The binder covers a mostly helical surface where hydrophobic side chains lie among charged ones. This surface belongs to an ArnR1-like winged helix-turn-helix domain-containing protein from unclassified Candidatus Bathyarchaeota.

Target sequence: MNRLLKLYRWRETCVHRNVSESFPSSSEKRSRIRLCLDVLRTISRGVAKPTNIMYRSNLSWGTLMRILDLLTEEGLVEFEIIGKRKIYRITRKGLDTLEYYRKIEEIFMSIE

Starting minibinder, 76 residues: PAAIRAAHRSFMSFLRRLGAWIFYDLRRAREEEEEEEEEEEEEEELLEDIRFWEMMMKMAEELFELLEELEEEEEQ

Here is the predicted structure of the unmutated complex.
């Protein structure tokens, strides 16, 4: 089986592109990709209320609303209006997107 | 293979929409820099986000092709 070898060579190609230098150096600053995926992941774990999502994701309200709109527009999450509140849940498309990202993360984590 | 293709398409669509958000803010930050110096720091952060975004676009495409190769080998 050459699956691990192909994945290792692919990872080495990414290292030659200085991928590790693209990661944020500040411990308090997350990239926008990470922010969006953190919100999506939080929702996938069953956190449905925006205020709870905000606290779990450590985001400002304005940033969270922008991310939720983006995720909704892409069909990765959906919401129901109960009273004055939007209650969010992840879609199948959102689960597929998270799983694809997890494959990328797994490759980098397993090579440490 | 249909599930991997669907996940790849969904992830790429997400990245494209995210890119639109980043580039929109970059354009806004550049226009504000002509009036305020502190927006130069925001632009540097957005440029770092763009580099990471470009890297992720490339990695996702290459990973998709690799995973399809591996799945075809397992089916034989």
């Amino acid at each position: 089986m050459n699956r691990l070898l192909k994945l290792y060579r692919w990872r080495e190609t990414c290292v030659h592109r200085n991928v590790s230098e693209s990661f944020p150096s500040s411990s308090e600053k997350r990239s926008r990709i990470r922010l969006c995926l953190d919100v999506l992941r939080t929702i996938s774990r069953g956190v449905a209320k925006p205020t709870n999502i905000m606290y779990r994701s450590n985001l400002s309200w304005g940033t969270l609303m922008r991310i939720l709109d983006l995720l909704t527009e892409e069909g990765l999450v959906e919401f129901e209006i109960i009273g004055k509140r939007k209650i969010y849940r992840i879609t199948r498309k959102g689960l597929d997107t998270l799983e694809y990202y997890r494959k990328i993360e797994e490759i980098f984590m397993s090579i440490e | 293979p249909a599930a991997i293709r669907a996940a790849h398409r969904s992830f790429m669509s997400f990245l494209r929409r995210l890119g639109a958000w980043i580039f929109y803010d970059l354009r806004r930050a550049r226009e504000e820099e002509e009036e305020e110096e502190e927006e130069e720091e925001e632009e540097e952060e957005l440029l770092e986000d763009i580099r990471f975004w470009e890297m992720m676009m490339k990695m996702a495409e290459e990973l998709f092709e690799l995973l399809e190769e591996l799945e075809e080998e397992e089916e034989q």

All structures and outcomes here are computed predictions, with no measurements behind them. Each candidate is compared with the working design, the best so far, and its replacements carry forward only if it improves on that design.

Problem: Does S10A+E62I push predicted affinity up or down?

Solution: Neither direction, it seems. Binder Ala10 still touches target Lys93 but lacks the hydroxyl that bonds to Thr97. Binder Ile62 trades a hydrogen bond to target Trp10 and a salt bridge to target Arg17 for broader packing, which may compensate.

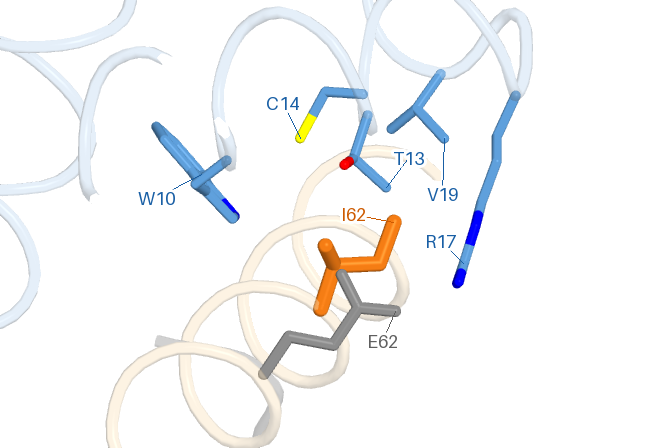
E62I is shown near target Trp10, Cys14 and Arg17, with the old side chain gray, the new orange and target residues blue. Dashes in these pictures mark polar contacts in a single prediction; the text counts only contacts that most of the models share.

Problem: Is the predicted effect of H8N+L18E+A60G on affinity positive, negative or null?

Solution: Negative. In the working design, His8 and the Ala60 backbone hydrogen-bond to target Tyr100, while binder Leu18 rests against target Arg32 and Ile33. The candidate cannot be placed reliably; burying a charge at position 18 is one possible cause.

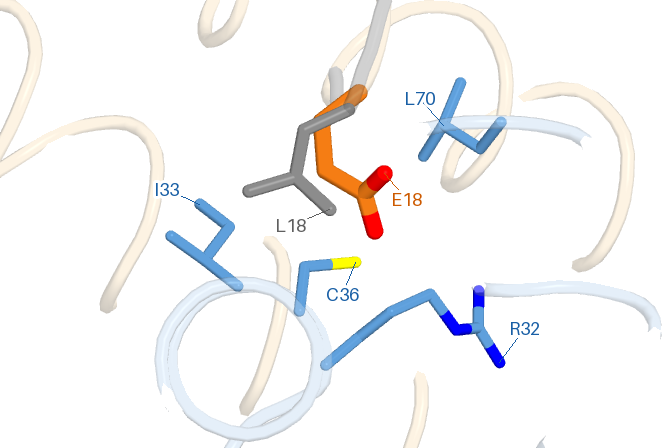
L18E is shown with target Arg32, Ile33 and Cys36.

Problem: Does L15F+L18G+L70R reduce modelled affinity?

Solution: Yes, it reduces it. Binder Leu15 and Leu18 both meet target Ile33, and binder Leu70 meets target Arg3. The new contacts are uncertain. Glycine may leave a cavity, but the replacements cannot be judged separately.

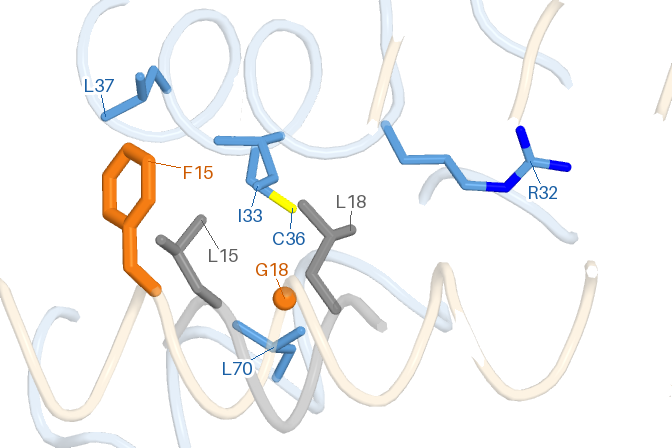
L18G+L15F is shown around target Ile33, Cys36 and Leu37.

Problem: Before I22T goes on an order sheet, is it expected to hurt binding?

Solution: No, it is predicted to help, and it enters the working design. Binder Ile22 only leans against target Arg32, whereas Thr22 hydrogen-bonds to it, suggesting that a hydroxyl suits this charged neighbor. Binder Asp49 also gains a hydrogen bond to that arginine's backbone.

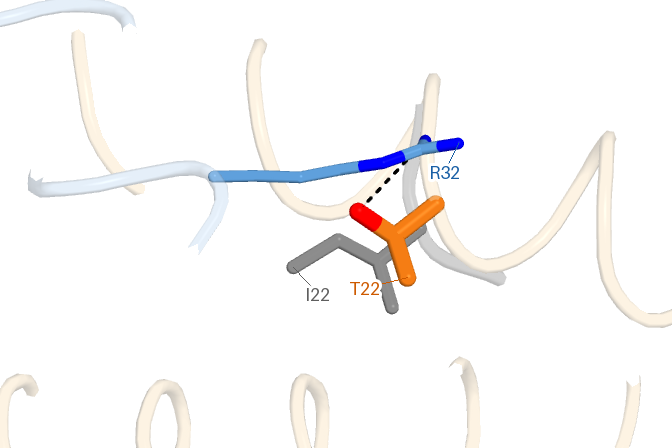
I22T is shown beside target Arg32.

Problem: Is T22S+M59K+E62V predicted to bind more poorly than the working design?

Solution: Yes, far more poorly. The replacements alter the hydrogen-bond partner of target Arg32, remove a salt bridge to target Arg17, and put a charge where binder Met59 nestles among target Trp10, Cys14, Val19 and Phe108. Without a dependable pose, the cause stays unresolved.

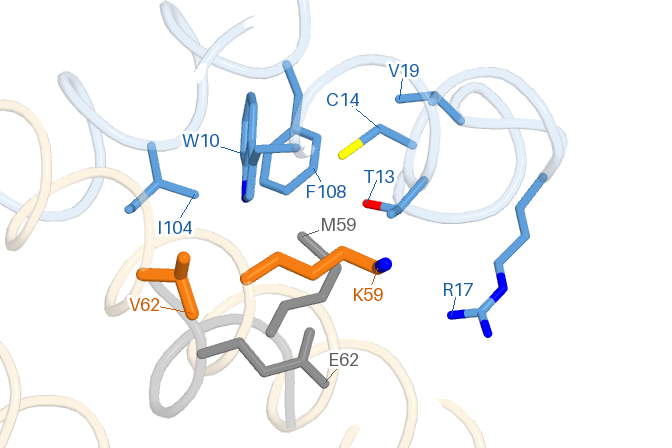
M59K+E62V is shown with target Trp10, Val19 and Phe108.

Problem: Which way does E62Q+L67P move predicted affinity?

Solution: Down. Glutamine lacks the charge that pairs binder Glu62 with target Arg17. Binder Leu67 only grazes target Arg3, but proline at this particular spot might distort the second helix. No trustworthy pose settles the matter.

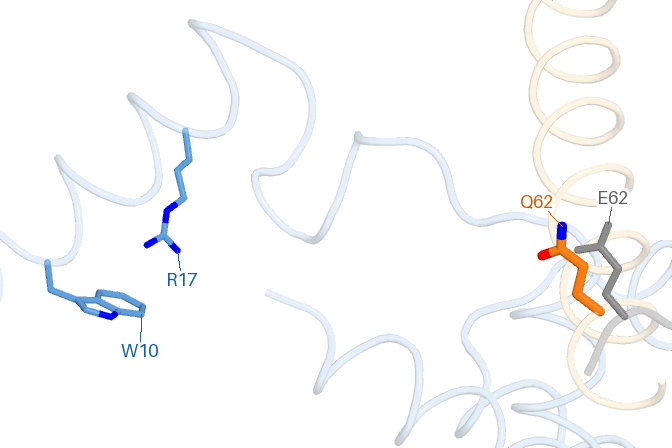
E62Q is shown near target Trp10 and Arg17.

Problem: Is the computed effect of S10A on affinity positive, negative or null?

Solution: Null. Binder Ala10 again keeps contact with target Lys93 and loses the hydrogen bond to Thr97. That bond appears dispensable, perhaps offset by contacts gained elsewhere.

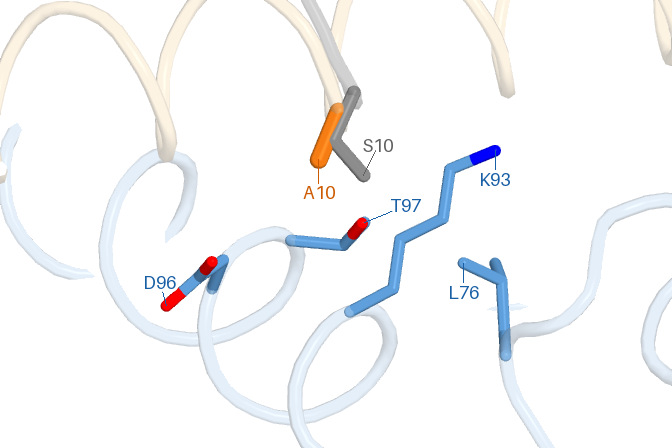
S10A is shown with target Lys93 and Thr97.

Problem: Does L46W+E73M lower predicted affinity?

Solution: Yes, it lowers it. Binder Trp46 meets target Arg32 more fully than leucine does, but binder Met73 gives up a hydrogen bond to target Asn2 and a salt bridge to Lys6. These polar losses may outweigh the added packing.

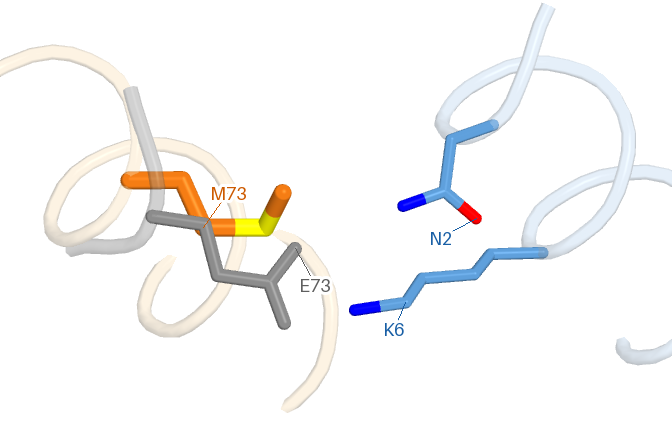
E73M is shown beside target Asn2 and Lys6.

Problem: Before anyone orders L67M+E69D, does it hurt modelled binding?

Solution: No, it is essentially neutral. Binder position 67 loses a faint contact with target Arg3, and position 69 its salt bridge to target Lys6. Neither interaction seems essential.

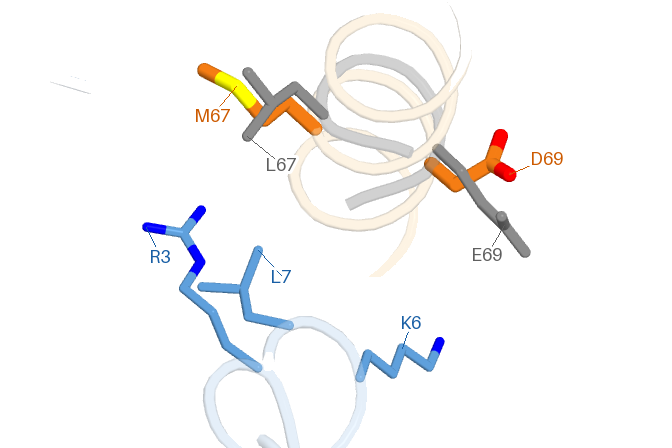
E69D+L67M is shown near target Arg3, Lys6 and Leu7.

Problem: Is the F14K+L66R candidate a poorer binder in the predictions?

Solution: Yes, far poorer, with no reliable placement. Binder Phe14 normally occupies a hydrophobic pocket of target Cys36, Leu37, Leu70, Leu71 and Leu76, where lysine's charge is probably costly. Binder Leu66, against target Lys6, Leu7 and Trp10, changes too, so this candidate alone cannot assign blame.

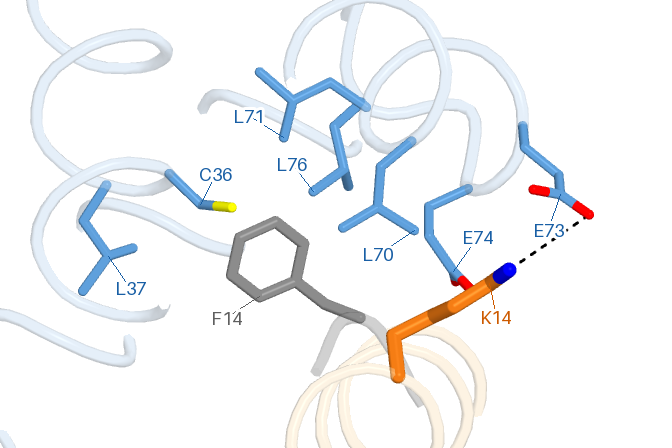
F14K is shown among target Cys36, Leu37, Leu70 and Leu76.

Problem: Would you expect F11R+R17V+F52Y to push affinity up or down?

Solution: Sharply down, by prediction. Binder Phe11 lies against target Thr97, Tyr100, Tyr101 and Ile104; binder Arg17 pairs with target Glu73 and Glu74; binder Phe52 touches target Ser22, Ser31 and Ile33. The new contacts are unresolved, though a charge in Phe11's largely nonpolar site is a plausible liability.

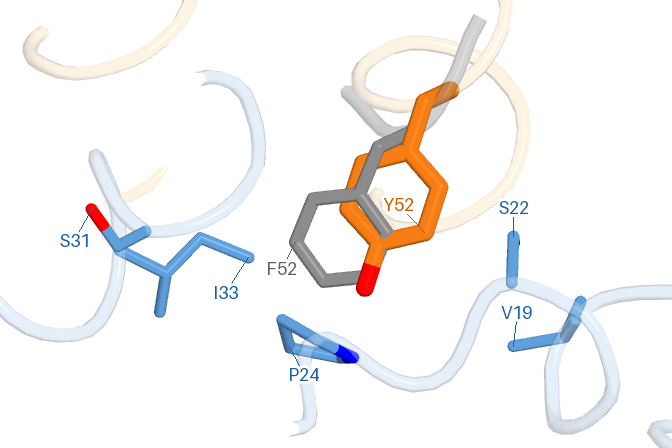
F52Y is shown with target Ser22, Ser31 and Ile33.

Problem: Is S13N+W21D positive, negative or null for predicted affinity?

Solution: Negative. Binder Asn13 loses serine's hydrogen bond to target Glu74. Binder Trp21 spreads across target Arg32, Arg66 and Ile67, whereas aspartate scarcely reaches the surface. Opposite charge apparently does not make up for the lost contacts.

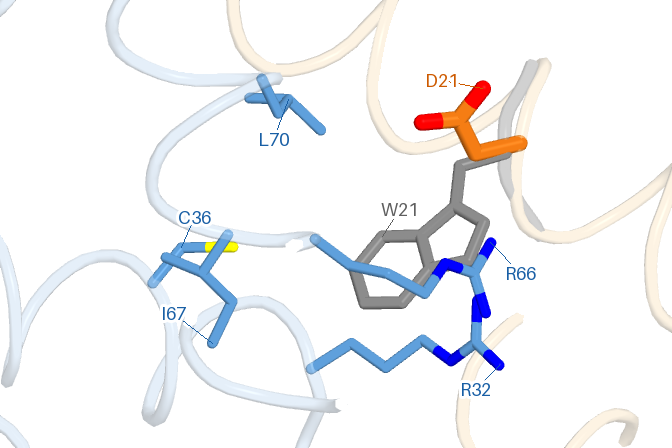
W21D is shown near target Arg32, Arg66 and Ile67.

Problem: Does L66R reduce computed affinity?

Solution: No, it leaves it about as is. Binder Arg66 drops the contact with target Lys6 but keeps Leu7 and Trp10, presumably through its long aliphatic stem. This points to F14K as the main liability in the earlier pair.

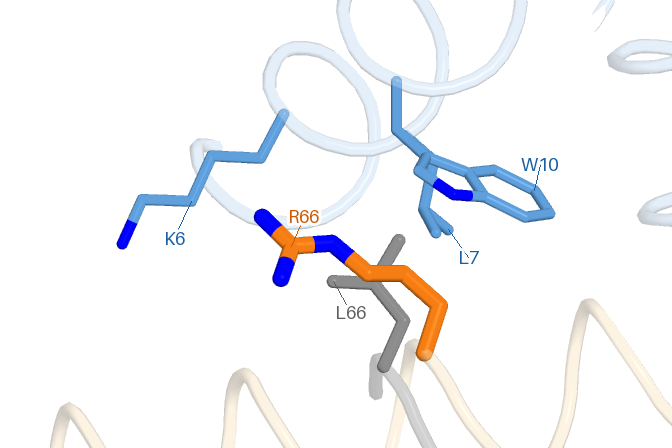
L66R is shown beside target Lys6, Leu7 and Trp10.

Problem: Before E33G+M59R+E62V is ordered, is it expected to hurt binding?

Solution: No, it is predicted to help greatly, and all three replacements join the working design. Binder Arg59 keeps methionine's contact with target Phe108, adds Ile104, and hydrogen-bonds to the backbone of target Val19 and Glu21. Binder Val62 exchanges a salt bridge for packing against target Val19 and Phe108. Binder position 33 has no steady contact before or after.

Arginine may supply bonding geometry that the earlier lysine cannot, but the accompanying replacements differ, so the credit stays with the group.

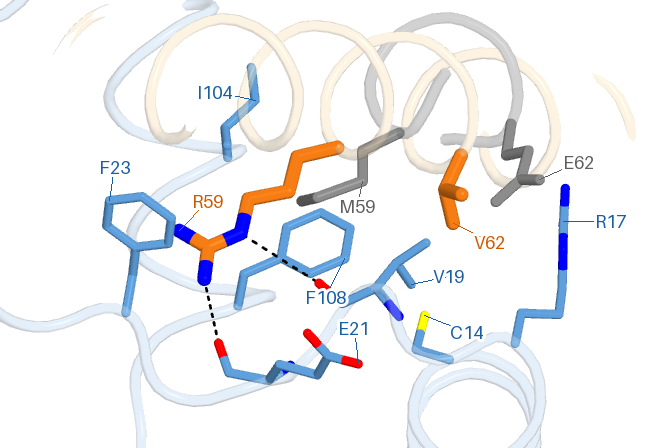
M59R+E62V is shown with target Val19, Glu21 and Phe108.

Problem: Does H8Y+L18I move modelled affinity up or down?

Solution: Up, and both replacements carry forward. Binder Tyr8 stays against target Tyr100 without histidine's hydrogen bond. Binder Ile18 keeps target Ile33 and Cys36 and swaps Arg32 for Leu70, possibly a better hydrophobic fit, though neither replacement is tested alone. Target Arg32 loses its hydrogen bond with binder Thr22 and gains a backbone hydrogen bond with binder Trp21.

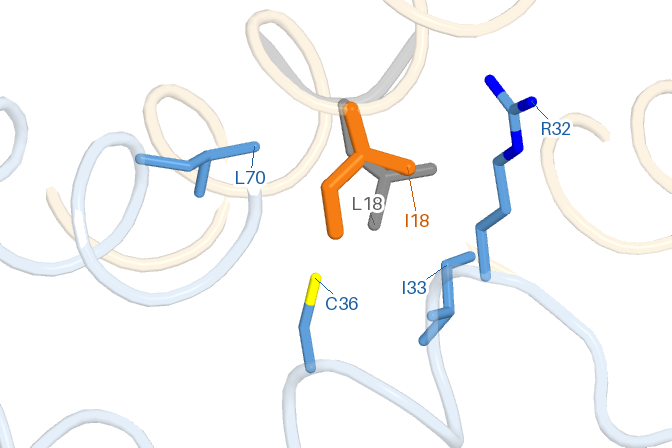
L18I is shown among target Ile33, Cys36 and Leu70.

Problem: Is the predicted effect of R17A+L63V+E65P on affinity positive, negative or null?

Solution: Null. Binder Ala17 retains packing but loses salt bridges to target Glu73 and Glu74. Binder Val63 keeps target Ile104 while shifting from Tyr100 and Lys103 to Ile107 and Phe108, which may compensate. Binder position 65 makes no steady contact either way, and proline seems tolerated there.

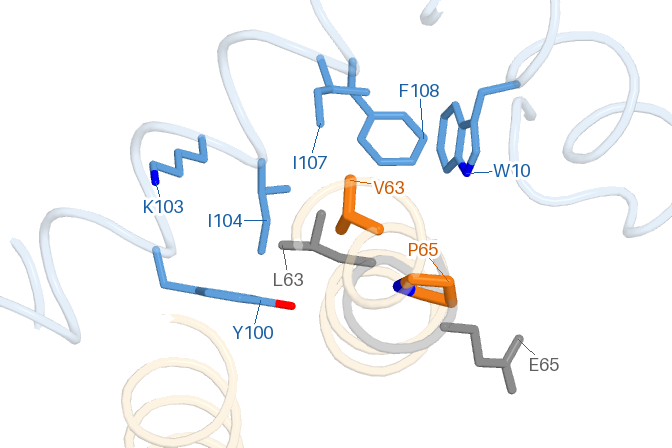
L63V+E65P is shown near target Ile104, Ile107 and Phe108.

The best design overall carries H8Y+L18I+I22T+E33G+M59R+E62V. Its interface is confidently modelled, and it is predicted to bind far better than the start.

Final sequence: PAAIRAAYRSFMSFLRRIGAWTFYDLRRAREEGEEEEEEEEEEEELLEDIRFWEMMMKRAEVLFELLEELEEEEEQ

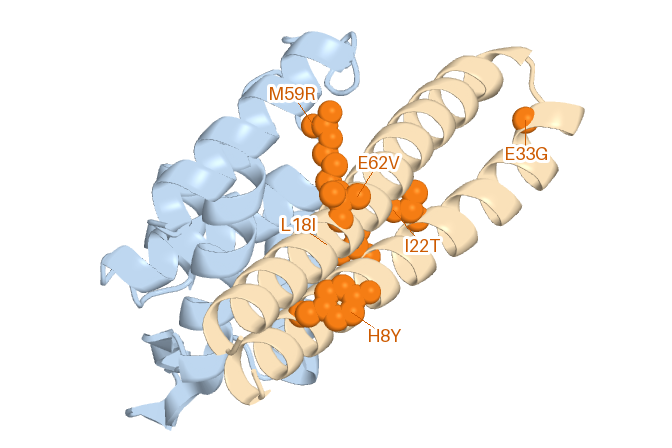
The whole final complex is shown with the target pale blue, the binder pale orange and side chains that differ from the start as orange spheres.

On the binder's first helix, the predictions favor a hydrophobic face: Phe11 against target Tyr100, Tyr101 and Ile104, Phe14 in the leucine-rich pocket, Ile18 beside target Ile33, and Trp21 across target Arg32, Arg66 and Ile67. Binder Tyr8 adds a ring against target Tyr100. Around target Arg32 they favor polar partners: binder Asp25 and Asp49 for salt bridges, and threonine over isoleucine at 22, although its hydrogen bond does not persist.

On the second helix, they favor Arg59 together with Val62, both against target Phe108; the arginine's hydrogen bonds are absent from the final model and so are less certain. Binder Phe52, Trp53 and Met56 cover target Ile33, though none is tested alone.

Binder positions 10 and 66 tolerate alanine and arginine, respectively. Judging from combined replacements, the predictions argue against charge at binder positions 11, 14 and 18, glycine at 18, aspartate at 21, proline at 67 and methionine in place of Glu73.